A tyrosine near the target's C-terminus formed the hub of the binding site, contacted by all three CDR loops of the starting nanobody (VHH). The target was profilin-2-like isoform X1 from Gigantopelta aegis. All structures and effects on binding are estimates from a structure prediction model, and none was measured.

Target sequence: MLMLQMAKYKIKTNNKNSDAVVNPTVTWDDYIYDVLISSGNGGYVSKAGIYNTDGQKWAASEDLDIHSSEIRDIVAAFDDCSKIRKTGIRLGCRVFTLTRITDRRVLVGRESKSGAGVVAFRCESCVVLGVCEEGASQAGCYTMVMKLGDYLTDMGY

Starting nanobody: QVQLVESGGGLVQAGGSLRLSCAASGSTFSKYAVGWYRQAPGKQREVVATSLPGGSTNYADSVKGRFTISRDNDKNTVDLQMNNLKPEDTADYYCRALFPPRGGPALNYWGQGTQVTVSS

Predicted starting complex, target first:
Amino acid sequence: MLMLQMAKYKIKTNNKNSDAVVNPTVTWDDYIYDVLISSGNGGYVSKAGIYNTDGQKWAASEDLDIHSSEIRDIVAAFDDCSKIRKTGIRLGCRVFTLTRITDRRVLVGRESKSGAGVVAFRCESCVVLGVCEEGASQAGCYTMVMKLGDYLTDMGY
Amino acid sequence: QVQLVESGGGLVQAGGSLRLSCAASGSTFSKYAVGWYRQAPGKQREVVATSLPGGSTNYADSVKGRFTISRDNDKNTVDLQMNNLKPEDTADYYCRALFPPRGGPALNYWGQGTQVTVSS
């Protein structure tokens, strides 16, 4: 069993008036912003979210607004993809054509208009979703979402 | 109980290199996500690099191509190789085990840090 001792809020600093309070608890936002999102040039994942299988948001980047029913449609596609193959993968105002679904764990889509990609990984209790815009590496996005999904599965999600 | 100890900081001239290490006791790093973070005086802490088990990594844009996070299973460490150092890399550097949230107690641990000073 792996346990981490809670650290203090504040880190020792030499600043005079700054209070750089550090949250000692890992949050789902840490996974979105520190692990998944690839900022700057050459990044792979521009938008990301983690949701339970009922579509409740655990965390998502600010520019990713997905309805819970859209997450439930993604989850359902792992059992039967016939609907989503016809209607597409809907993420708010965007629609991605399903291009691949493998081993009931990963689906991949492409927005024909923009060339953007989406990858969703189904864990037992959650879904990891990443979006890569045109020009970013779709393979890099796939790999990052896959590796986080595998990790969360190993940790019991 | 897992404890994290950072080492390898120091004073280095711009353009130089340092290797930071984060050693874990009480468990192995091979099974969980780890990150390196830094905090410069008067600034908020920022992510530098993260590593998932199995080798996937992510880097802050300001360090891409210069810093490399890696694991050493023989030593049970997660290291940060820092090349082509610049004065703006001056900060206290911290490692963190990124245990996912769950219904039981999820404890997060930061070491006391290791200071890096890059002189011009």

Residues are numbered sequentially along each chain, without an antibody numbering scheme, and all mutations were in the binder. The tyrosine, target Y151, shared a helix with M144, K147, L148, L152 and M155, while a second helical stretch of the target supplied W28, D30, Y31, D34 and V35. Each trial modified the running best, initially the starting nanobody.

The first trial combined L98I and L107Y in CDR3. Benchmarked against the running best, the variant ranked far lower for predicted binding. L98 had packed against target V26, with backbone hydrogen bonds to target Y31 and Y151. I98 packed against V26 and Y31 but lost the Y31 hydrogen bond, and the pose shifted. Y107 only grazed target P24 and V26, from a position that had made no stable contact. The effects of the two mutations could not be separated.

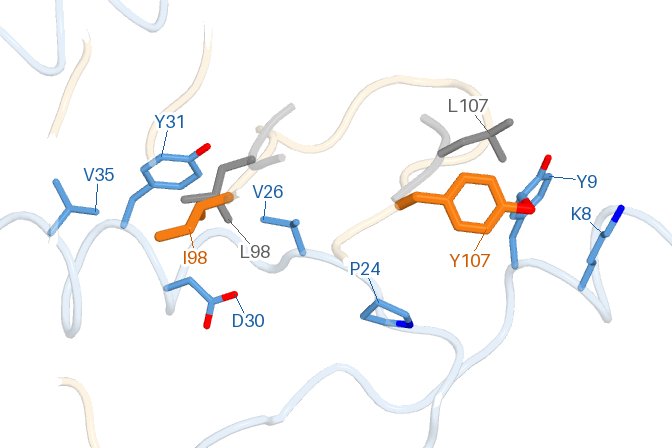
L98I and L107Y near target P24, V26 and Y31, with old side chains in gray, new ones in orange and target residues in blue. These views use one predicted model apiece and draw its polar contacts as dashes; only those that persist from model to model count as bonds in the text.

With R96V in CDR3, the binder was predicted to bind the target worse. R96 had formed a salt bridge with target D30, whereas the short, uncharged valine made no lasting contact and the binder adopted a different pose. The charge pair probably helped to orient the binder.

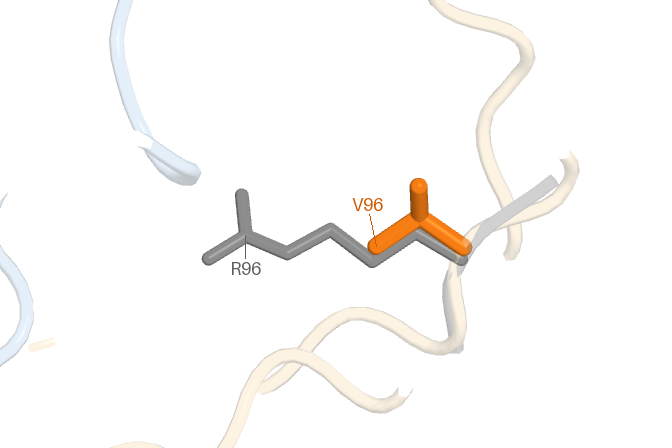
R96V, with the old binder overlaid on the new pose and no target residue close enough to be drawn.

The S56H form, altered in CDR2, performed worse than the running best in the prediction. Histidine lay against target M144 and K147, as serine had, but the pose shifted. Contacts appeared elsewhere, including binder Y32 with target M155, so the contacts alone did not explain the decline.

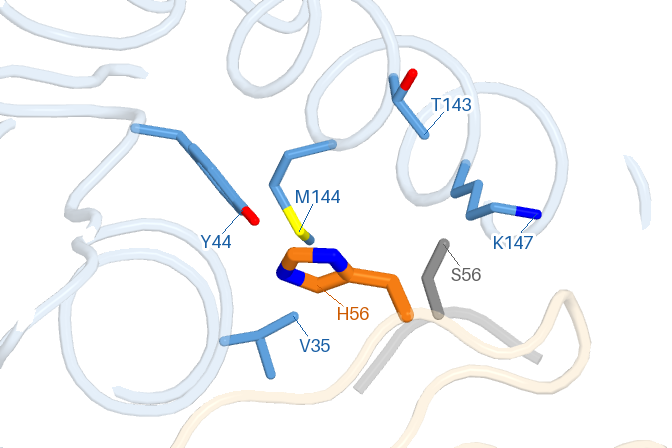
S56H beside target M144 and K147.

Given L52V in CDR2, the binder was expected to bind much worse. L52 had spanned both helical stretches, touching target V35, K147, L148 and Y151. Valine kept K147 and Y151 but lost V35 and L148, and the pose moved. Being one carbon shorter, it probably could not fill the hydrophobic space between the helices.

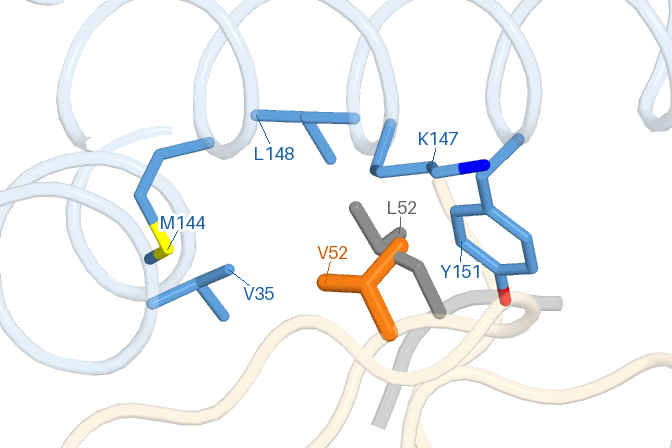
L52V among target V35, K147, L148 and Y151.

The next variant, carrying P100R and L107W in CDR3, ranked far below the running best for predicted binding. P100 had nestled among target W28, Y31, Y151, L152, M155 and Y157. In a shifted pose, arginine kept W28 and Y31 and reached V26, hydrogen bonding to its backbone, but lost the rest of the pocket. W107 brushed target P24 and V26. A long, charged side chain seemed ill suited to this largely aromatic pocket, although the tryptophan may also have contributed.

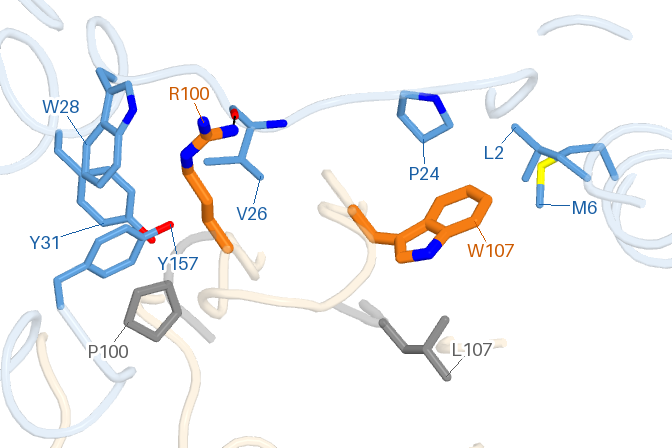
P100R and L107W near target P24, V26, W28 and Y31.

Once P101F was made in CDR3, modelled binding was far worse. P101 had rested on target V26, T27 and W28, with a backbone hydrogen bond to target Y157. The variant could not be placed reliably on the target. Proline restricts the backbone, so the consecutive prolines may have held the loop in a shape that phenylalanine did not support.

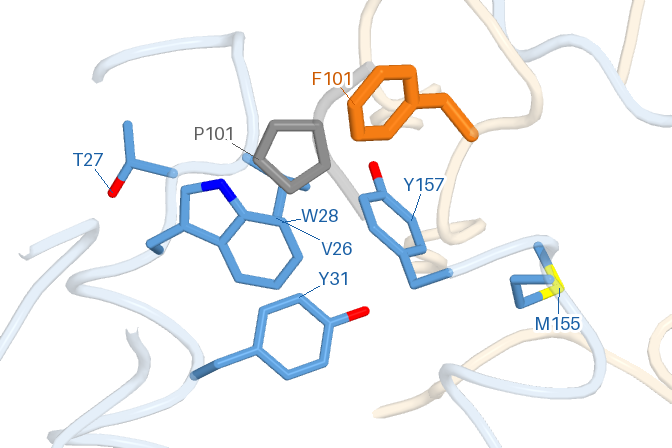
P101F overlaid on the earlier pose, near target V26, T27, W28 and Y157.

The form with N58D in CDR2 and P101D in CDR3 was predicted to perform far worse than the running best. N58 had packed against target V35 and hydrogen bonded to the backbone of V35 and I37. No dependable pose emerged. The pair removed both an amide donor and a proline while adding negative charge, and either mutation could have been responsible.

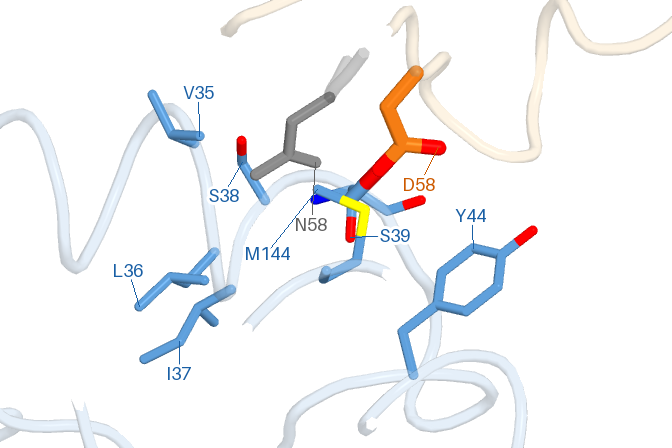
N58D near target V35, I37 and S38.

Given L98F, the binder was expected to bind the target better. Phenylalanine packed against target V26 and Y31, although the backbone hydrogen bonds of L98 were lost. As the pose shifted, binder K31 gained a backbone hydrogen bond to target Y151 and contact with M155, and binder N58 reached target S38. The broad ring plausibly covered the V26 and Y31 surface better than leucine. L98F was carried forward in the new running best.

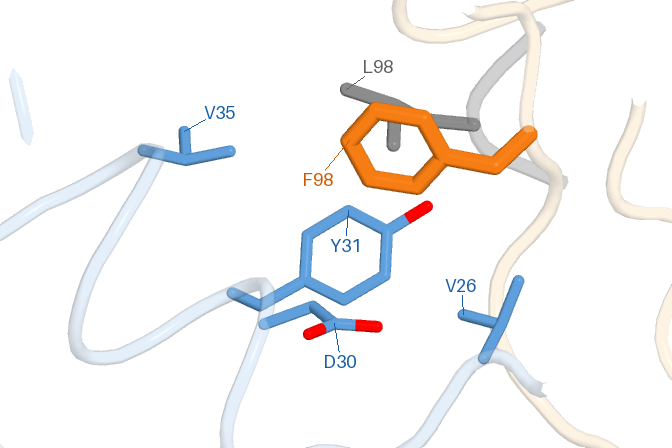
L98F beside target V26 and Y31.

Benchmarked against this running best, the N58W variant ranked lower for predicted binding. Tryptophan lay across target D34, V35, I37 and M144 and kept a hydrogen bond to the I37 backbone, but lost those to the V35 backbone and S38. Binder T50 and L52 also lost packing with target D34 and K147, respectively. The added bulk apparently did not compensate for the polar contacts of a small amide.

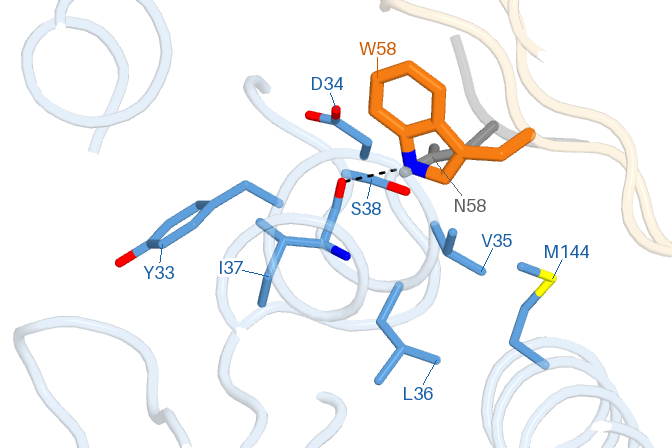
N58W near target D34, V35, I37 and M144.

With A33R in CDR1 and G54R in CDR2, the binder was predicted to bind far worse. A33 had made a backbone hydrogen bond to target Y151, and G54 had only skirted target K147. The variant had no well-defined pose. Crowding at either small residue, or repulsion between R54 and target K147, could have accounted for this.

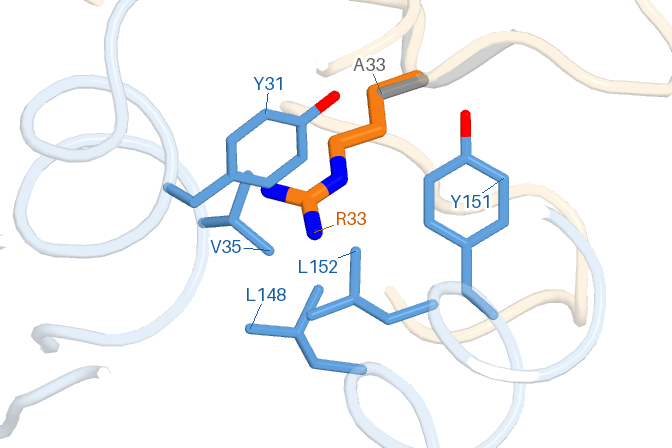
A33R overlaid on the earlier pose, near target Y31, V35 and Y151.

The R96K form performed worse than the running best in the model. In the running best, R96 formed salt bridges with both target D30 and D34. Lysine retained only D30, and the pose shifted. Together with R96V, this suggested that the site favored the broad guanidinium group, which can span neighboring carboxylates, over positive charge alone.

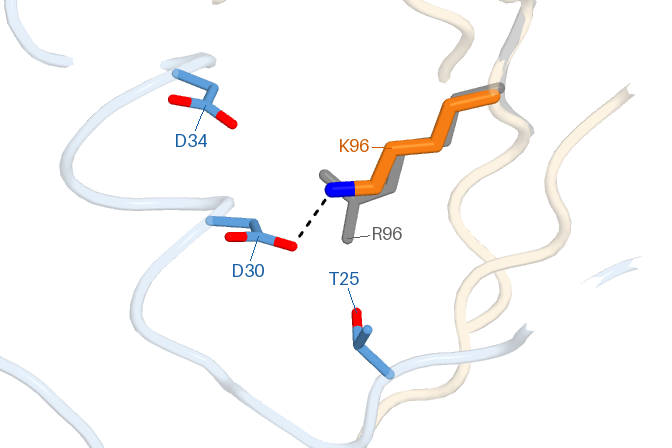
R96K near target D30 and D34, with the old binder overlaid on the new pose.

Given A33W alone, the binder was expected to bind much worse. Alanine had sat close enough to target Y151 for a backbone hydrogen bond, whereas tryptophan yielded no credible arrangement of the complex. As with the earlier variant containing A33R, the likely explanation was a lack of room for a large side chain.

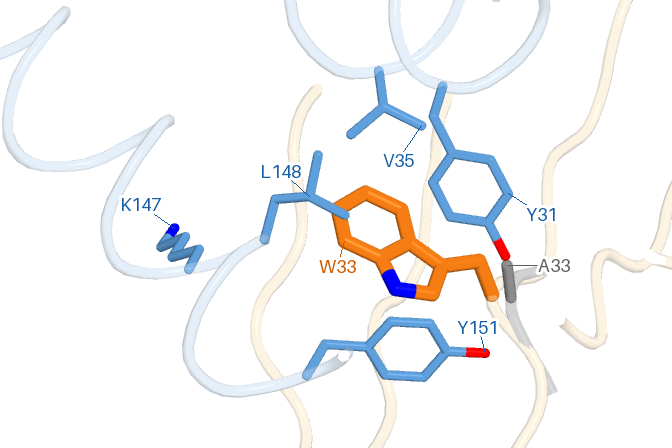
A33W near target Y31, V35 and Y151.

The variant combining S56G in CDR2 and F99R in CDR3 ranked above the running best for predicted binding. S56 had packed against target K147, while glycine only skimmed M144 and K147. F99 had made a backbone hydrogen bond to target Y31, while arginine lightly touched target V26, Y31, Y151 and M155. Binder N58 lost its contacts with target S38 and M144. These changes did not explain the gain, and neither mutation could be credited alone. Both were carried forward.

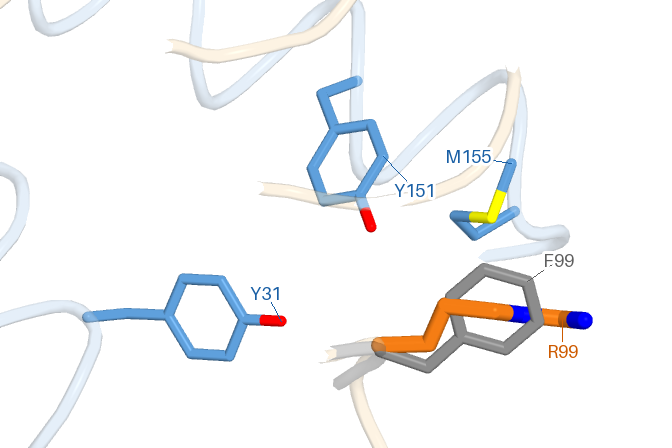
F99R near target Y31, Y151 and M155, with the old binder overlaid on the new pose.

When N58D was made on its own, predicted binding was worse. Aspartate hydrogen bonded to target S38 but gave up the packing against V35 and the backbone bonds to V35 and I37. The pose shifted, and binder K64 exchanged the backbone of target S39 for that of G42. A carboxylate cannot donate hydrogen bonds to backbone carbonyls, which may be why it was a poor substitute for the amide.

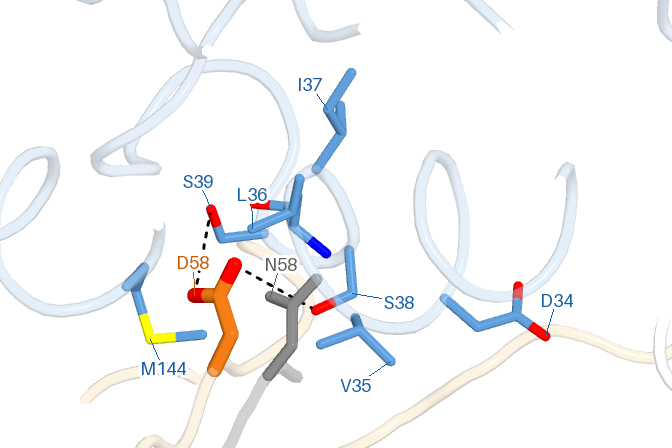
N58D near target V35, I37 and S38.

The form with P53L in CDR2 and F98Y in CDR3 was predicted to perform far worse than the running best. P53 had packed against target Y151, and leucine made no persistent contact in the shifted pose. Y98 touched target V26 and Y31, as phenylalanine had. The lost proline contact was the more visible change, but a penalty from the added hydroxyl could not be excluded.

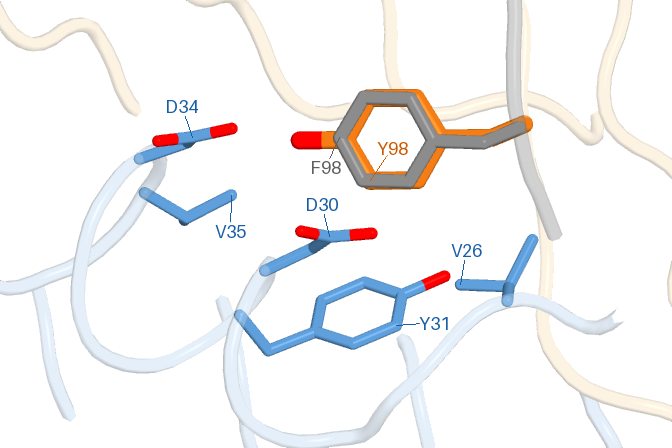
F98Y beside target V26 and Y31.

Given L52R in CDR2 and R102K in CDR3, the binder was expected to bind far worse. L52 had occupied the space among target V35, K147, L148 and Y151, and R102 had lain against target G156 and Y157. The model found no reliable placement. Burying a positive charge beside target K147 was a plausible cause, although R102K was not tested separately.

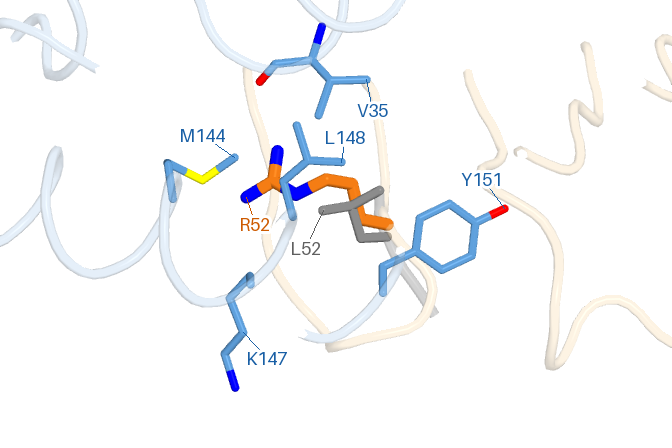
L52R overlaid on the earlier pose, among target V35, K147, L148 and Y151.

Benchmarked against the running best, the R99E variant ranked about equally for predicted binding. Glutamate replaced the glancing contacts of arginine with a backbone hydrogen bond to target Y31, and binder K31 lost contact with target M155. Tolerance of a charge reversal suggested that this side chain contributed little directly. The running best kept R99.

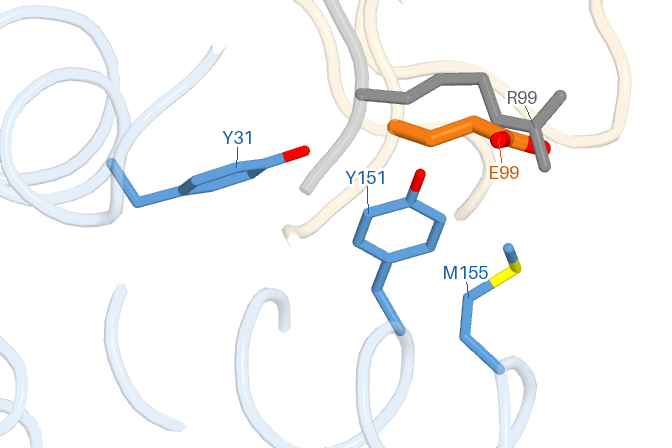
R99E near target Y31, Y151 and M155.

With G56N in CDR2 and N108D in CDR3, the binder was predicted to bind worse. N56 packed against target M144 and K147, which glycine had hardly reached, and D108 touched target V26 just as asparagine had. The contacts gave no clear reason for the decline. It was consistent with the S56H result, but the new negative charge at position 108 may also have mattered.

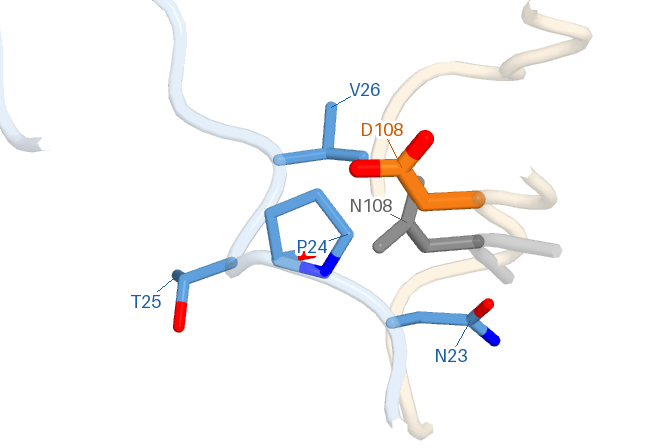
N108D near target P24, T25 and V26.

The best design overall carried S56G, L98F and F99R. It ranked far above the starting nanobody for predicted binding, and its interface was modelled with confidence.

Final nanobody: QVQLVESGGGLVQAGGSLRLSCAASGSTFSKYAVGWYRQAPGKQREVVATSLPGGGTNYADSVKGRFTISRDNDKNTVDLQMNNLKPEDTADYYCRAFRPPRGGPALNYWGQGTQVTVSS

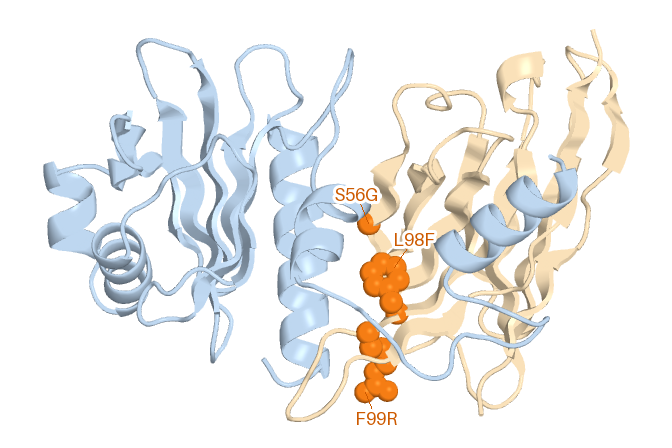
The final complex, with the target in pale blue, the binder in pale orange and side chains that differ from the start as orange spheres.

For this target, the predictions favored close nonpolar packing around Y151 and Y31, supported by specific polar contacts. Binder position 52 favored a leucine long enough to reach target V35 and L148, and position 98 a phenylalanine against target V26 and Y31. Proline was favored at binder position 101. Binder P100, in the aromatic pocket, and P53, on target Y151, also appeared worth keeping, although each was replaced only alongside another mutation. The preferred polar residues were an arginine at binder position 96, paired with target D30 and D34, and an asparagine at 58, bonded to the backbone of target V35 and I37.

The predictions also favored small side chains at binder position 33 and, less certainly, 56, while position 99 accepted either charge. They argued against bulk at 33, tryptophan or aspartate at 58, a shorter or uncharged residue at 96, and probably charged residues at 52 and 100. Additional contacts alone were no guide to better predicted binding.